An arginine sits in a short loop of this bacterial acyl-CoA hydrolase, offering a positive charge beside a run of backbone groups available for hydrogen bonding. The site continues across hydrophobic strands to a helix, and the binder is an antibody Fv with a heavy and a light chain. All structures and binding outcomes here are computed from models, not measured.

Target sequence: MNDSPDPRTCLPAHRQPELRVMPMPADLNPEGNVFGGWIMSMVDIAGAIPAHRRARSRVATVAVNSFAFRQPVSVGDLVSFYAEVVATGRSSVTVDVEVYAERDLENPVVVKVTEARLTYVALDEHGRKQLVPPASPAAPERPAPPSHS

Starting design: VH: DVQLQESGPSLVKPSQTLSLTCSVTGDSVADGFWSWIRKFPGNRLEYMGYVADNGSTNYNPSLKSRISITRDTSKNQYYLDLNSVTTEDTATYYCANLFDGYWGQGTLVTVSA VL: DIVLTQSPATLSVTPGNSVSLSCRASQSVFYFLHWYQQKSHESPRLLIKAVSERVSGIPSRFSGSGSGTDFTLSINSVETEDFGMYFCQQSFNLPTTFGGGTKLEIK

Backbone model:
């Protein structure tokens, strides 16, 4: 394609994706690539997961602060969506989303497909905005990595 | 019932700073996203910027060297300052919360010598 | 900036007839497309958000459709209070932008 020298990369270390999916045949355009609308919808869903968790409520997208398509997605790709809360306001949560495609199972290649930053607002059960609760006073400690001998 | 009301001068001289206030009732400027929008003669609407619930701002790049949006949560107001105005800044200025769909009535500001 | 082109610029209609207003984006805005009404000497009023979601209190004769770059606001059986300006707005990319408007007027 008409891009930078080498788009290959690795999946984020020590992070779990919010979504990991293969596109279905119905998600393809006539050229065999995944529709950008599918990716945008999945990005929105993936970002909403940590936003919902942080807000402890339903959320709605207020803004797409940035969105970049880096590489196309094709049939046969395994697509992983990573999302992380990067800021909060009184009623909003801002999330970074990164999207990777894995292709060629025998010789795996990972490319970064999309980067996005989205802002969500917390909603009550009537669809009105509400405050995001305070962050937890203490997060559970992560288990220490195994020590080497 | 949320109400937004613009206030400020209706006439500003070129090269001066245009300063407007939006007074909000029925909601808090500390929450949500509070914008300034202007409507030029000929019905063209232009987003100018917002101030967000965490105090951060976003400005239209076409204005970013001249614009400042601030708020005072104790007065429940937010403000527009537009520096170095010209006659091309003549417009009706609205304060708005675009997500919730609330708009002020608008105030016409004319820039002329 | 994403340009929104509305057509027609003016639409004359007899009350009781149905109309469709078009908004075309210069690039995909996905489902981040909204519709406003503005009557003379009034501020804009949000009618439809996210392509097709009517705001509370908006009559069911208003509906929206489309995706990507092509969007339509439909008004079934236009009433006299519906005359005025209609704008589309995209919120996919900052800066958010508005269309040039369609004037709906009595024939």
């Amino acid at each position: 394609m008409n891009d930078s020298p080498d788009p290959r990369t690795c999946l984020p270390a020590h992070r779990q994706p919010e979504l990991r999916v293969m596109p279905m045949p119905a998600d393809l355009n006539p050229e065999g690539n995944v529709f950008g609308g599918w990716i945008m919808s999945m990005v929105d869903i993936a970002g909403a997961i940590p936003a919902h968790r942080r807000a402890r409520s339903r959320v709605a997208t207020v803004a797409v602060n940035s969105f970049a398509f880096r590489q196309p997605v094709s049939v046969g790709d395994l697509v992983s969506f990573y999302a992380e809360v990067v800021a909060t306001g009184r009623s909003s949560v801002t999330v970074d989303v990164e999207v990777y495609a894995e292709r060629d199972l025998e010789n795996p290649v990972v490319v970064k497909v999309t980067e996005a930053r989205l802002t969500y607002v917390a909603l009550d059960e009537h669809g009105r905005k509400q405050l995001v609760p305070p962050a937890s006073p203490a997060a559970p400690e992560r288990p220490a990595p195994p020590s080497h001998s | 019932d949320v109400q937004l009301q613009e206030s400020g001068p209706s006439l500003v001289k070129p090269s001066q700073t245009l300063s407007l206030t939006c007074s909000v009732t029925g909601d808090s400027v500390a929450d949500g996203f509070w914008s300034w929008i202007r409507k030029f003669p000929g019905n063209r609407l232009e987003y100018m910027g917002y101030v967000a619930d965490n105090g951060s701002t976003n400005y239209n790049p076409s204005l970013k060297s001249r614009i400042s949006i601030t708020r005072d949560t104790s007065k429940n107001q937010y403000y527009l300052d537009l520096n170095s105005v010209t006659t091309e800044d003549t417009a009706t200025y609205y304060c708005a919360n675009l997500f919730d769909g609330y708009w002020g009535q608008g105030t016409l500001v004319t820039v002329s010598a | 900036d994403i340009v929104l082109t509305q057509s027609p610029a003016t639409l004359s209609v007899t009350p009781g007839n149905s109309v469709s207003l078009s908004c075309r984006a210069s690039q995909s805005v996905f489902y981040f497309l909204h519709w406003y009404q503005q009557k003379s000497h009034e501020s804009p009023r949000l009618l439809i958000k996210a392509v097709s979601e009517r705001v509370s209190g908006i009559p069911s004769r208003f509906s929206g459709s489309g995706s990507g770059t092509d969007f339509t606001l439909s008004i079934n059986s236009v009433e006299t209070e519906d005359f005025g300006m209609y704008f589309c707005q995209q919120s996919f990319n900052l800066p958010t932008t508005f269309g040039g408007g369609t004037k709906l007027e009595i024939k």

Numbering runs sequentially along each chain and follows no antibody scheme. Binder residues are labelled heavy or light, and unlabelled residues, such as that arginine, Arg90, belong to the target. The starting design is the first running best.

## Round 1: light 28

We begin with light serine 28 to glutamate, in CDR-L1, where the serine makes no lasting contact with the target. In this variant, predicted recognition of the target is about equal to that of the running best. The glutamate finds no partner either, so the added charge appears to make little difference. The starting design stays.

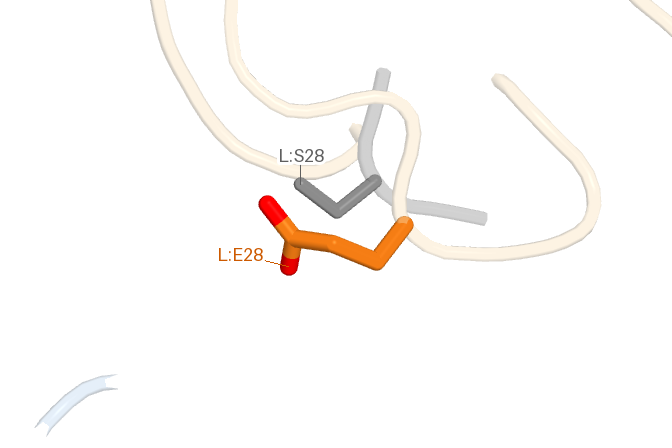
Light serine 28 to glutamate, with the old side chain gray and the new one orange; target residues, blue in these close-ups, are too distant to be drawn here. Dashes in these pictures mark polar contacts in a single prediction; some don't hold up in repeat predictions, and the text doesn't count them.

## Round 2: light 30

The substitution is light phenylalanine 30 to glycine. The ring lies against Gly36, Gly37 and Met40 of the helix, and against Phe69. The modelled interaction roughly keeps the strength of the running best.

Glycine only grazes Gly37 and Met40. Light Phe32 loses Met40, while heavy Asp31 gains packing against Lys129. Apparently a ring can touch a good deal of surface for little net benefit. The substitution is not kept.

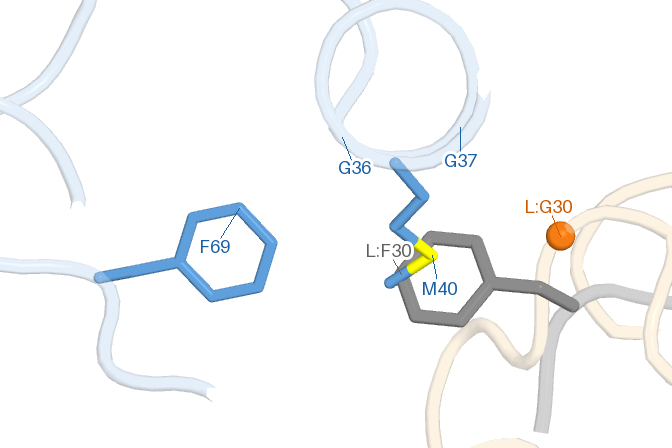
Light phenylalanine 30 to glycine, shown with Gly36, Gly37, Met40 and Phe69.

## Round 3: heavy 99

Next comes heavy phenylalanine 99 to asparagine, in CDR-H3. The phenylalanine rests on the strand residues Ala60, Val62 and Val121. The predicted affinity trails that of the running best by a wide margin.

The model cannot place this variant reliably, so there are no new contacts to read. A small polar amide is probably a poor cover for these nonpolar side chains. We keep phenylalanine.

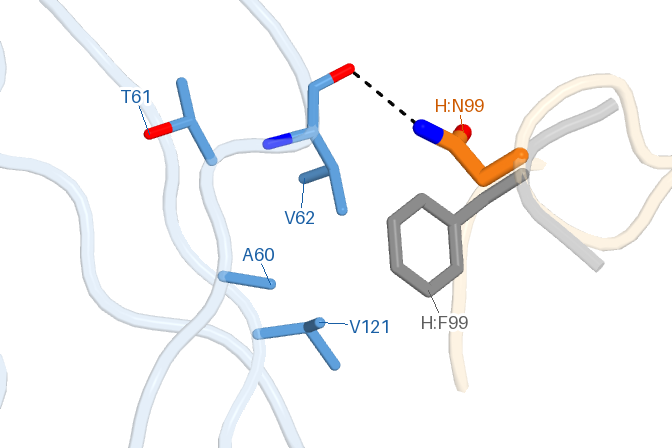
Heavy phenylalanine 99 to asparagine, shown with Ala60, Thr61, Val62 and Val121.

## Round 4: heavy 53

This round changes heavy aspartate 53 to glutamate, in CDR-H2. The aspartate nestles against Gly89 and hydrogen-bonds to the backbone of Arg90, Ser91 and Ser92, as well as the Ser92 side chain. Predicted recognition is far poorer than in the running best.

No dependable binding geometry emerges. The charge is the same, so length is the likely problem: an extra methylene would carry the carboxylate past the spot where the loop's donors converge. Aspartate stays.

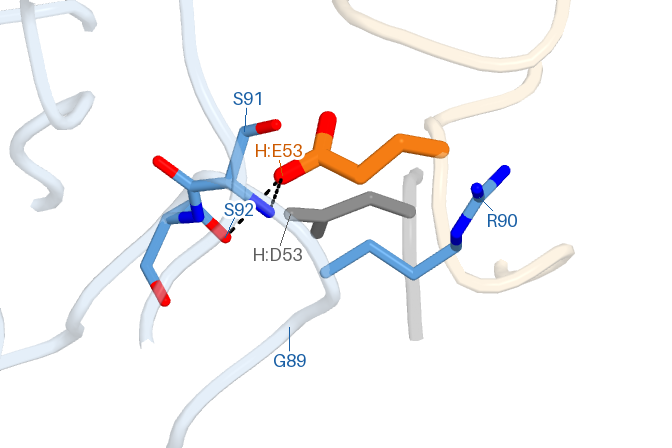
Heavy aspartate 53 to glutamate, shown with Gly89, Arg90, Ser91 and Ser92.

## Round 5: heavy 33 and 53, light 32

Three substitutions come together: heavy phenylalanine 33 to tryptophan, heavy aspartate 53 to lysine, and light phenylalanine 32 to leucine. Heavy Phe33 touches Val62, Ser92 and Thr119, heavy Asp53 holds the Arg90 loop, and light Phe32 meets Met40, Thr61 and Val64. The modelled interaction loses a great deal of strength against the running best.

The variant has no trustworthy placement. Lysine cannot accept the loop's hydrogen bonds, which might be explanation enough, but the effects of the three cannot be separated. None is kept.

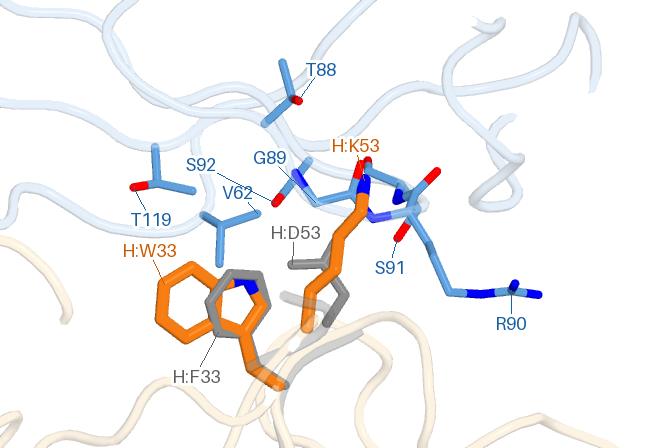
Heavy phenylalanine 33 to tryptophan and heavy aspartate 53 to lysine, laid onto the earlier design's pose near Val62, Thr119 and the Arg90 loop.

## Round 6: heavy 32 and 57, light 28

Here we have heavy glycine 32 to alanine, heavy threonine 57 to leucine, and light serine 28 to glutamate. The glycine brushes Ser91 and Lys129, while the other two have no persistent contact. The predicted affinity exceeds that of the running best.

Heavy Ala32 now packs against Lys129. Heavy Asp31 gains a backbone hydrogen bond to Ser91 and contact with Leu131, although heavy Asp100 loses its salt bridge to Lys129. Heavy Leu57 and light Glu28 stay clear of the target. The alanine methyl may settle CDR-H1 against the site, but it is not tested alone. All three pass into the new running best.

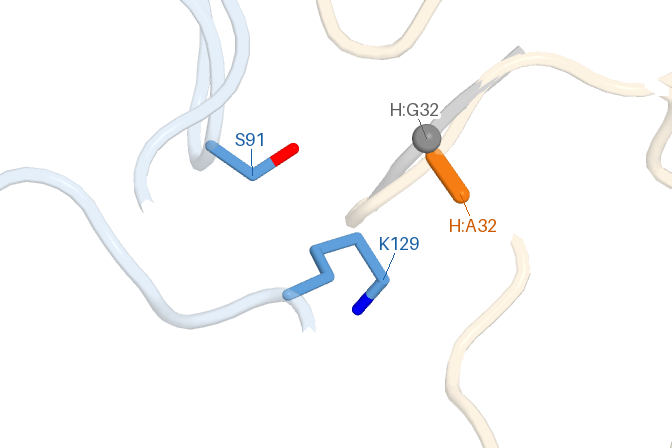
Heavy glycine 32 to alanine, shown with Ser91 and Lys129.

## Round 7: heavy 99

The substitution is heavy phenylalanine 99 to leucine, replacing the ring that covers Ala60, Val62 and Val121. In this variant, predicted recognition is poorer than in the running best.

Leucine reaches only Val62, and heavy Phe33 loses its own contact with that valine. Together with the asparagine result, this suggests that the patch needs both nonpolar character and the breadth of a ring. Phenylalanine remains.

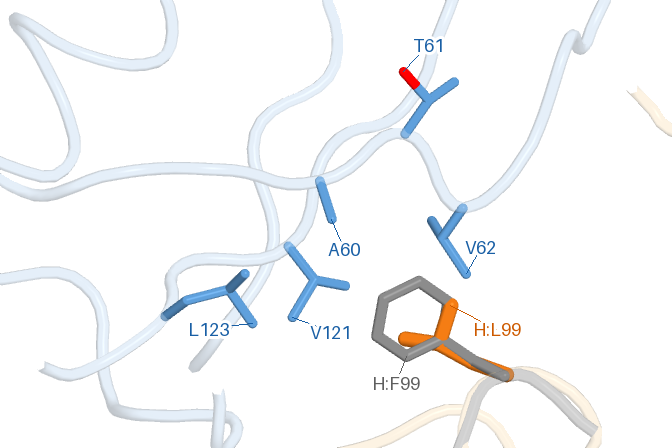
Heavy phenylalanine 99 to leucine, shown with Ala60, Thr61, Val62, Val121 and Leu123.

## Round 8: heavy 54

We turn to heavy asparagine 54 to arginine. The asparagine lightly touches Thr88 and Gly89. The modelled interaction loses strength against the running best.

Arginine extends to Ala87 but makes no salt bridge. A long, charged side chain may fit awkwardly beside the loop, though the contacts do not establish the cause. It is not kept.

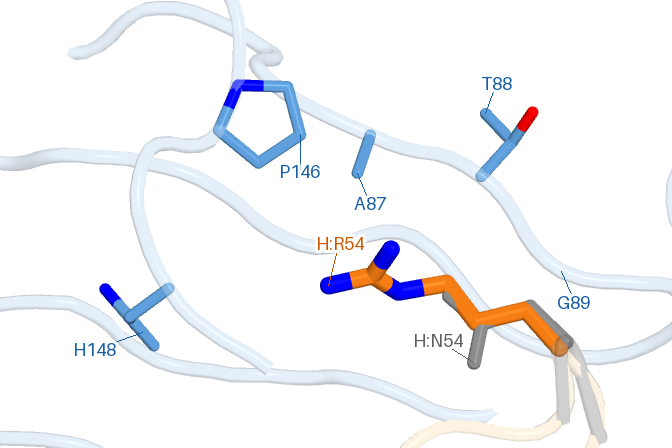
Heavy asparagine 54 to arginine, shown with Ala87, Thr88, Gly89, Pro146 and His148.

## Round 9: light 31

This round changes light tyrosine 31 to leucine. The tyrosine lies against Met40 and Asp44 and hydrogen-bonds to the latter. The predicted affinity trails that of the running best.

Leucine makes no lasting contact. It is shorter and has no hydroxyl, so it probably neither reaches the helix well nor satisfies the carboxylate. Tyrosine stays.

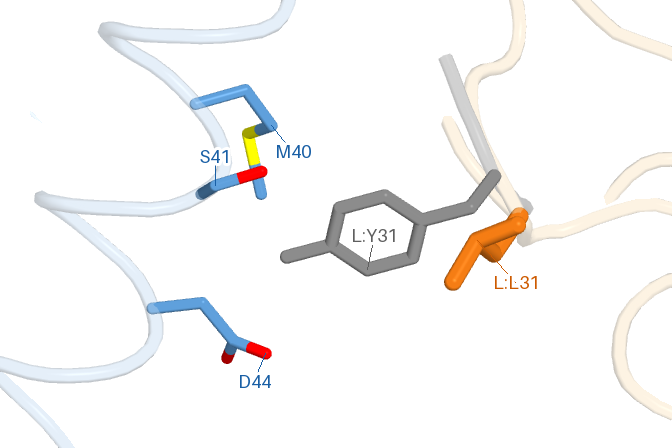
Light tyrosine 31 to leucine, shown with Met40, Ser41 and Asp44.

## Round 10: light 93

Next is light asparagine 93 to glycine, at a CDR-L3 position with no stable target contact. Predicted recognition is improved over the running best.

Glycine does not engage the target either, but neighbouring light Leu94 now packs against Asn65, and heavy Phe33 against Ser92. The effect looks indirect: glycine permits backbone angles that other residues resist, which may let the loop sit better. This becomes the running best.

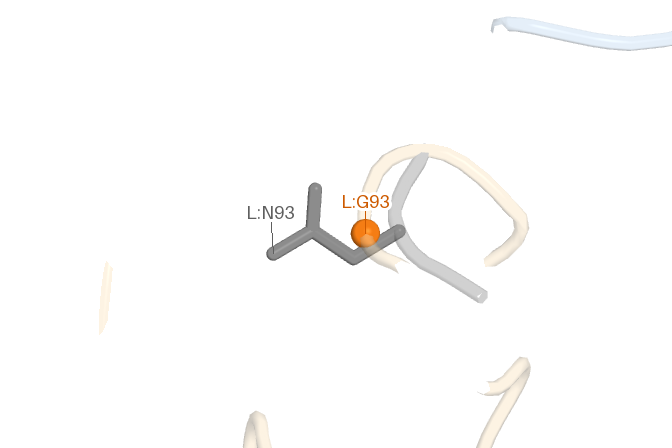
Light asparagine 93 to glycine, with no target residue near enough to be drawn.

## Round 11: heavy 27, light 30 and 92

The substitutions are heavy aspartate 27 to tryptophan, light phenylalanine 30 to methionine, and light phenylalanine 92 to valine. Heavy Asp27 forms a salt bridge with Lys129, light Phe30 covers Gly36, Gly37, Met40 and Phe69, and light Phe92 touches Met40, Val64 and Phe67. The modelled interaction loses much of its strength against the running best.

The tryptophan merely leans on Lys129, the methionine meets Gly37, Met40 and Ser41, and the valine retains only Met40. Heavy Tyr50 gains a hydrogen bond to Asn65, and heavy Phe99 and Asp100 reach Lys129. However, heavy Ala32 loses Lys129, and light Tyr31 and Phe32 lose Met40. The missing salt bridge and thinner hydrophobic packing are both plausible causes. All three are dropped.

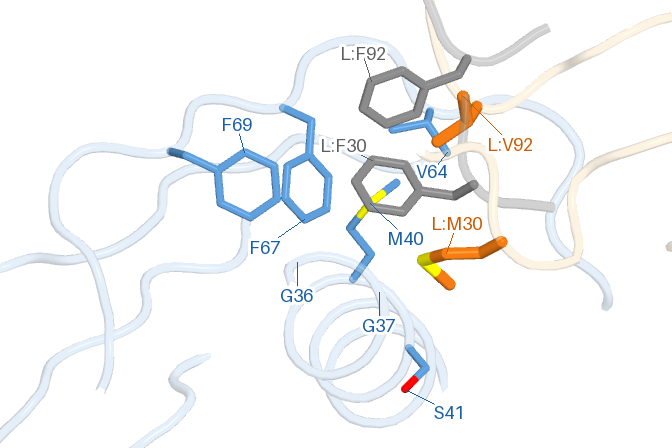
Light phenylalanine 30 to methionine and light phenylalanine 92 to valine, shown with Gly36, Gly37, Met40, Ser41, Val64, Phe67 and Phe69.

## Round 12: heavy 31

Now consider heavy aspartate 31 to glutamine. The aspartate forms a salt bridge with Arg90, makes backbone hydrogen bonds to Ser91 and Lys129, and touches Leu131. The predicted affinity falls short of that of the running best.

Glutamine keeps the Ser91 bond and the Leu131 contact, but only packs against Arg90. The Lys129 bond goes, as does a hydrogen bond from heavy Asp53 to Ser91. A neutral amide seems unable to stand in for the charge pair, and aspartate stays.

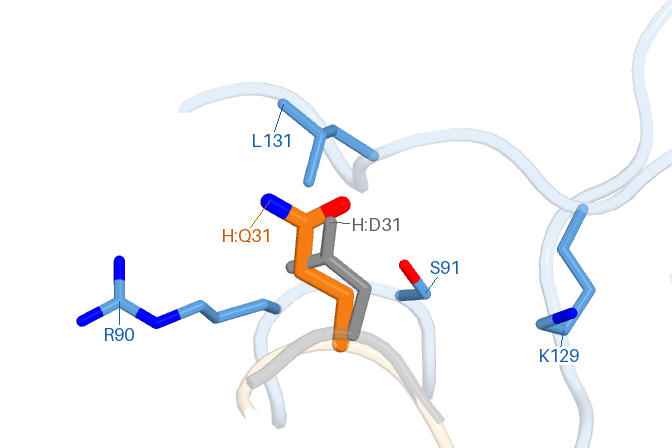
Heavy aspartate 31 to glutamine, shown with Arg90, Ser91, Lys129 and Leu131.

## Round 13: heavy 32 and 54, light 94

This variant combines heavy alanine 32 to glycine, heavy asparagine 54 to glutamate, and light leucine 94 to asparagine. The old residues rest on Lys129, Gly89 and Asn65, respectively. Predicted recognition is much poorer than in the running best.

The glycine only skims Ser91 and Lys129, and the other two lose steady contact. Heavy Asp31 gains packing on Arg90 but gives up its Ser91 bond and Leu131 contact, and heavy Phe33 leaves Ser92. Those heavy Asp31 contacts arrived with the alanine, which supports a role for its methyl without isolating it. Nothing is carried forward.

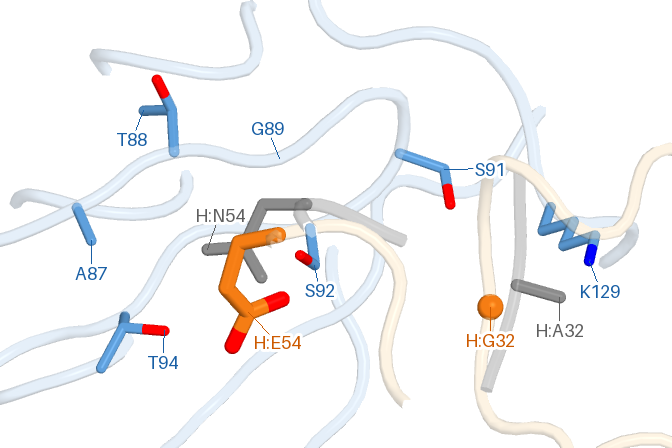
Heavy asparagine 54 to glutamate and heavy alanine 32 to glycine, shown with Thr88, Gly89, Ser91, Ser92 and Lys129.

## Round 14: heavy 33 and 53, light 31

We take heavy phenylalanine 33 to histidine, heavy aspartate 53 to glutamate, and light tyrosine 31 to phenylalanine. Heavy Phe33 touches Val62, Ser92 and Thr119, heavy Asp53 bonds to the loop from Arg90 to Ser92, and light Tyr31 touches Met40 and bonds to Asp44. The modelled interaction is far weaker than that of the running best.

The model settles on no reliable arrangement. Glutamate at heavy 53 has this effect by itself in round 4, so we learn little about the other two substitutions. The running best is unchanged.

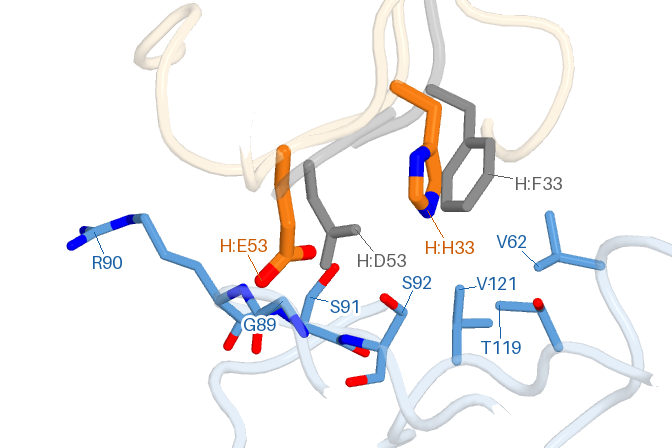
Heavy aspartate 53 to glutamate and heavy phenylalanine 33 to histidine, laid onto the earlier design's pose near Val62, Thr119, Val121 and the Arg90 loop.

## Round 15: light 30

The substitution is light phenylalanine 30 to glycine, as in round 2 but on the present running best. The ring still lies against Gly36, Gly37, Met40 and Phe69. The predicted affinity exceeds that of the running best.

Glycine again only grazes the helix, and light Tyr31 and Phe32 lose Met40. This time, however, light Glu28 hydrogen-bonds to the backbone of Gly36 and Gly37, and heavy Phe99 gains Thr61. Removing the ring probably lets the glutamate reach the helix, an option the shorter serine of round 2 would lack. Two substitutions that are each neutral on the starting design thus appear to cooperate, although other positions have changed too. The glycine is kept.

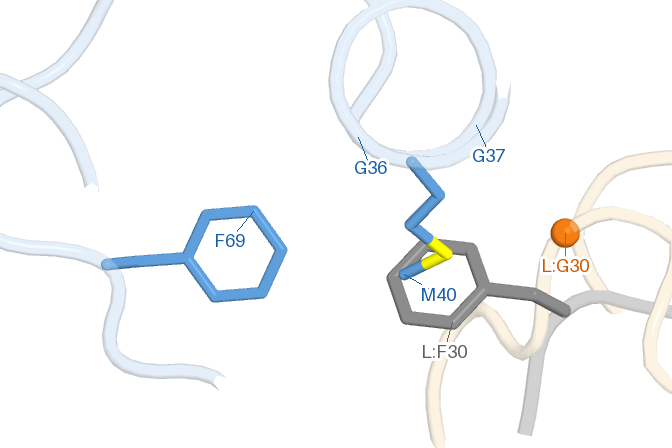
Light phenylalanine 30 to glycine, shown with Gly36, Gly37, Met40 and Phe69.

## What the target asks of a binder

The best design overall comes from round 15, and its predicted binding is far better than that of the start, with a confidently modelled interface. It carries heavy Ala32 and Leu57 and light Glu28, Gly30 and Gly93.

Final design: VH: DVQLQESGPSLVKPSQTLSLTCSVTGDSVADAFWSWIRKFPGNRLEYMGYVADNGSLNYNPSLKSRISITRDTSKNQYYLDLNSVTTEDTATYYCANLFDGYWGQGTLVTVSA VL: DIVLTQSPATLSVTPGNSVSLSCRASQEVGYFLHWYQQKSHESPRLLIKAVSERVSGIPSRFSGSGSGTDFTLSINSVETEDFGMYFCQQSFGLPTTFGGGTKLEIK

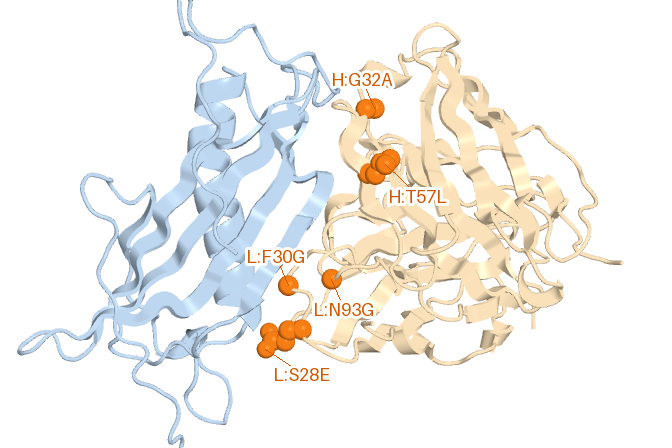
The whole final complex, with the target pale blue, the binder pale orange, and side chains that differ from the start as orange spheres.

Around the Arg90 loop, the predictions favor short acidic side chains: aspartate at heavy 53 for the loop's hydrogen bonds, and at heavy 31 for the arginine's charge. Heavy Asp27 and Ala32 meet Lys129, though neither is tested alone.

Over the strands they favor aromatic rings, most clearly heavy Phe99 on Ala60, Val62 and Val121. Heavy Phe33 and light Phe32 and Phe92 extend that cover toward Val64, Phe67 and Met40, with support only from combined substitutions. At the helix they favor light Tyr31 for Asp44, and light Glu28 with Gly30 for the backbone of Gly36 and Gly37. Glycine at light 93 appears to help indirectly.

The predictions argue against a longer side chain at heavy 53, a smaller or polar one at heavy 99, a neutral amide at heavy 31, arginine at heavy 54 and leucine at light 31. They also disfavor a ring at light 30 once the nearby glutamate is in place.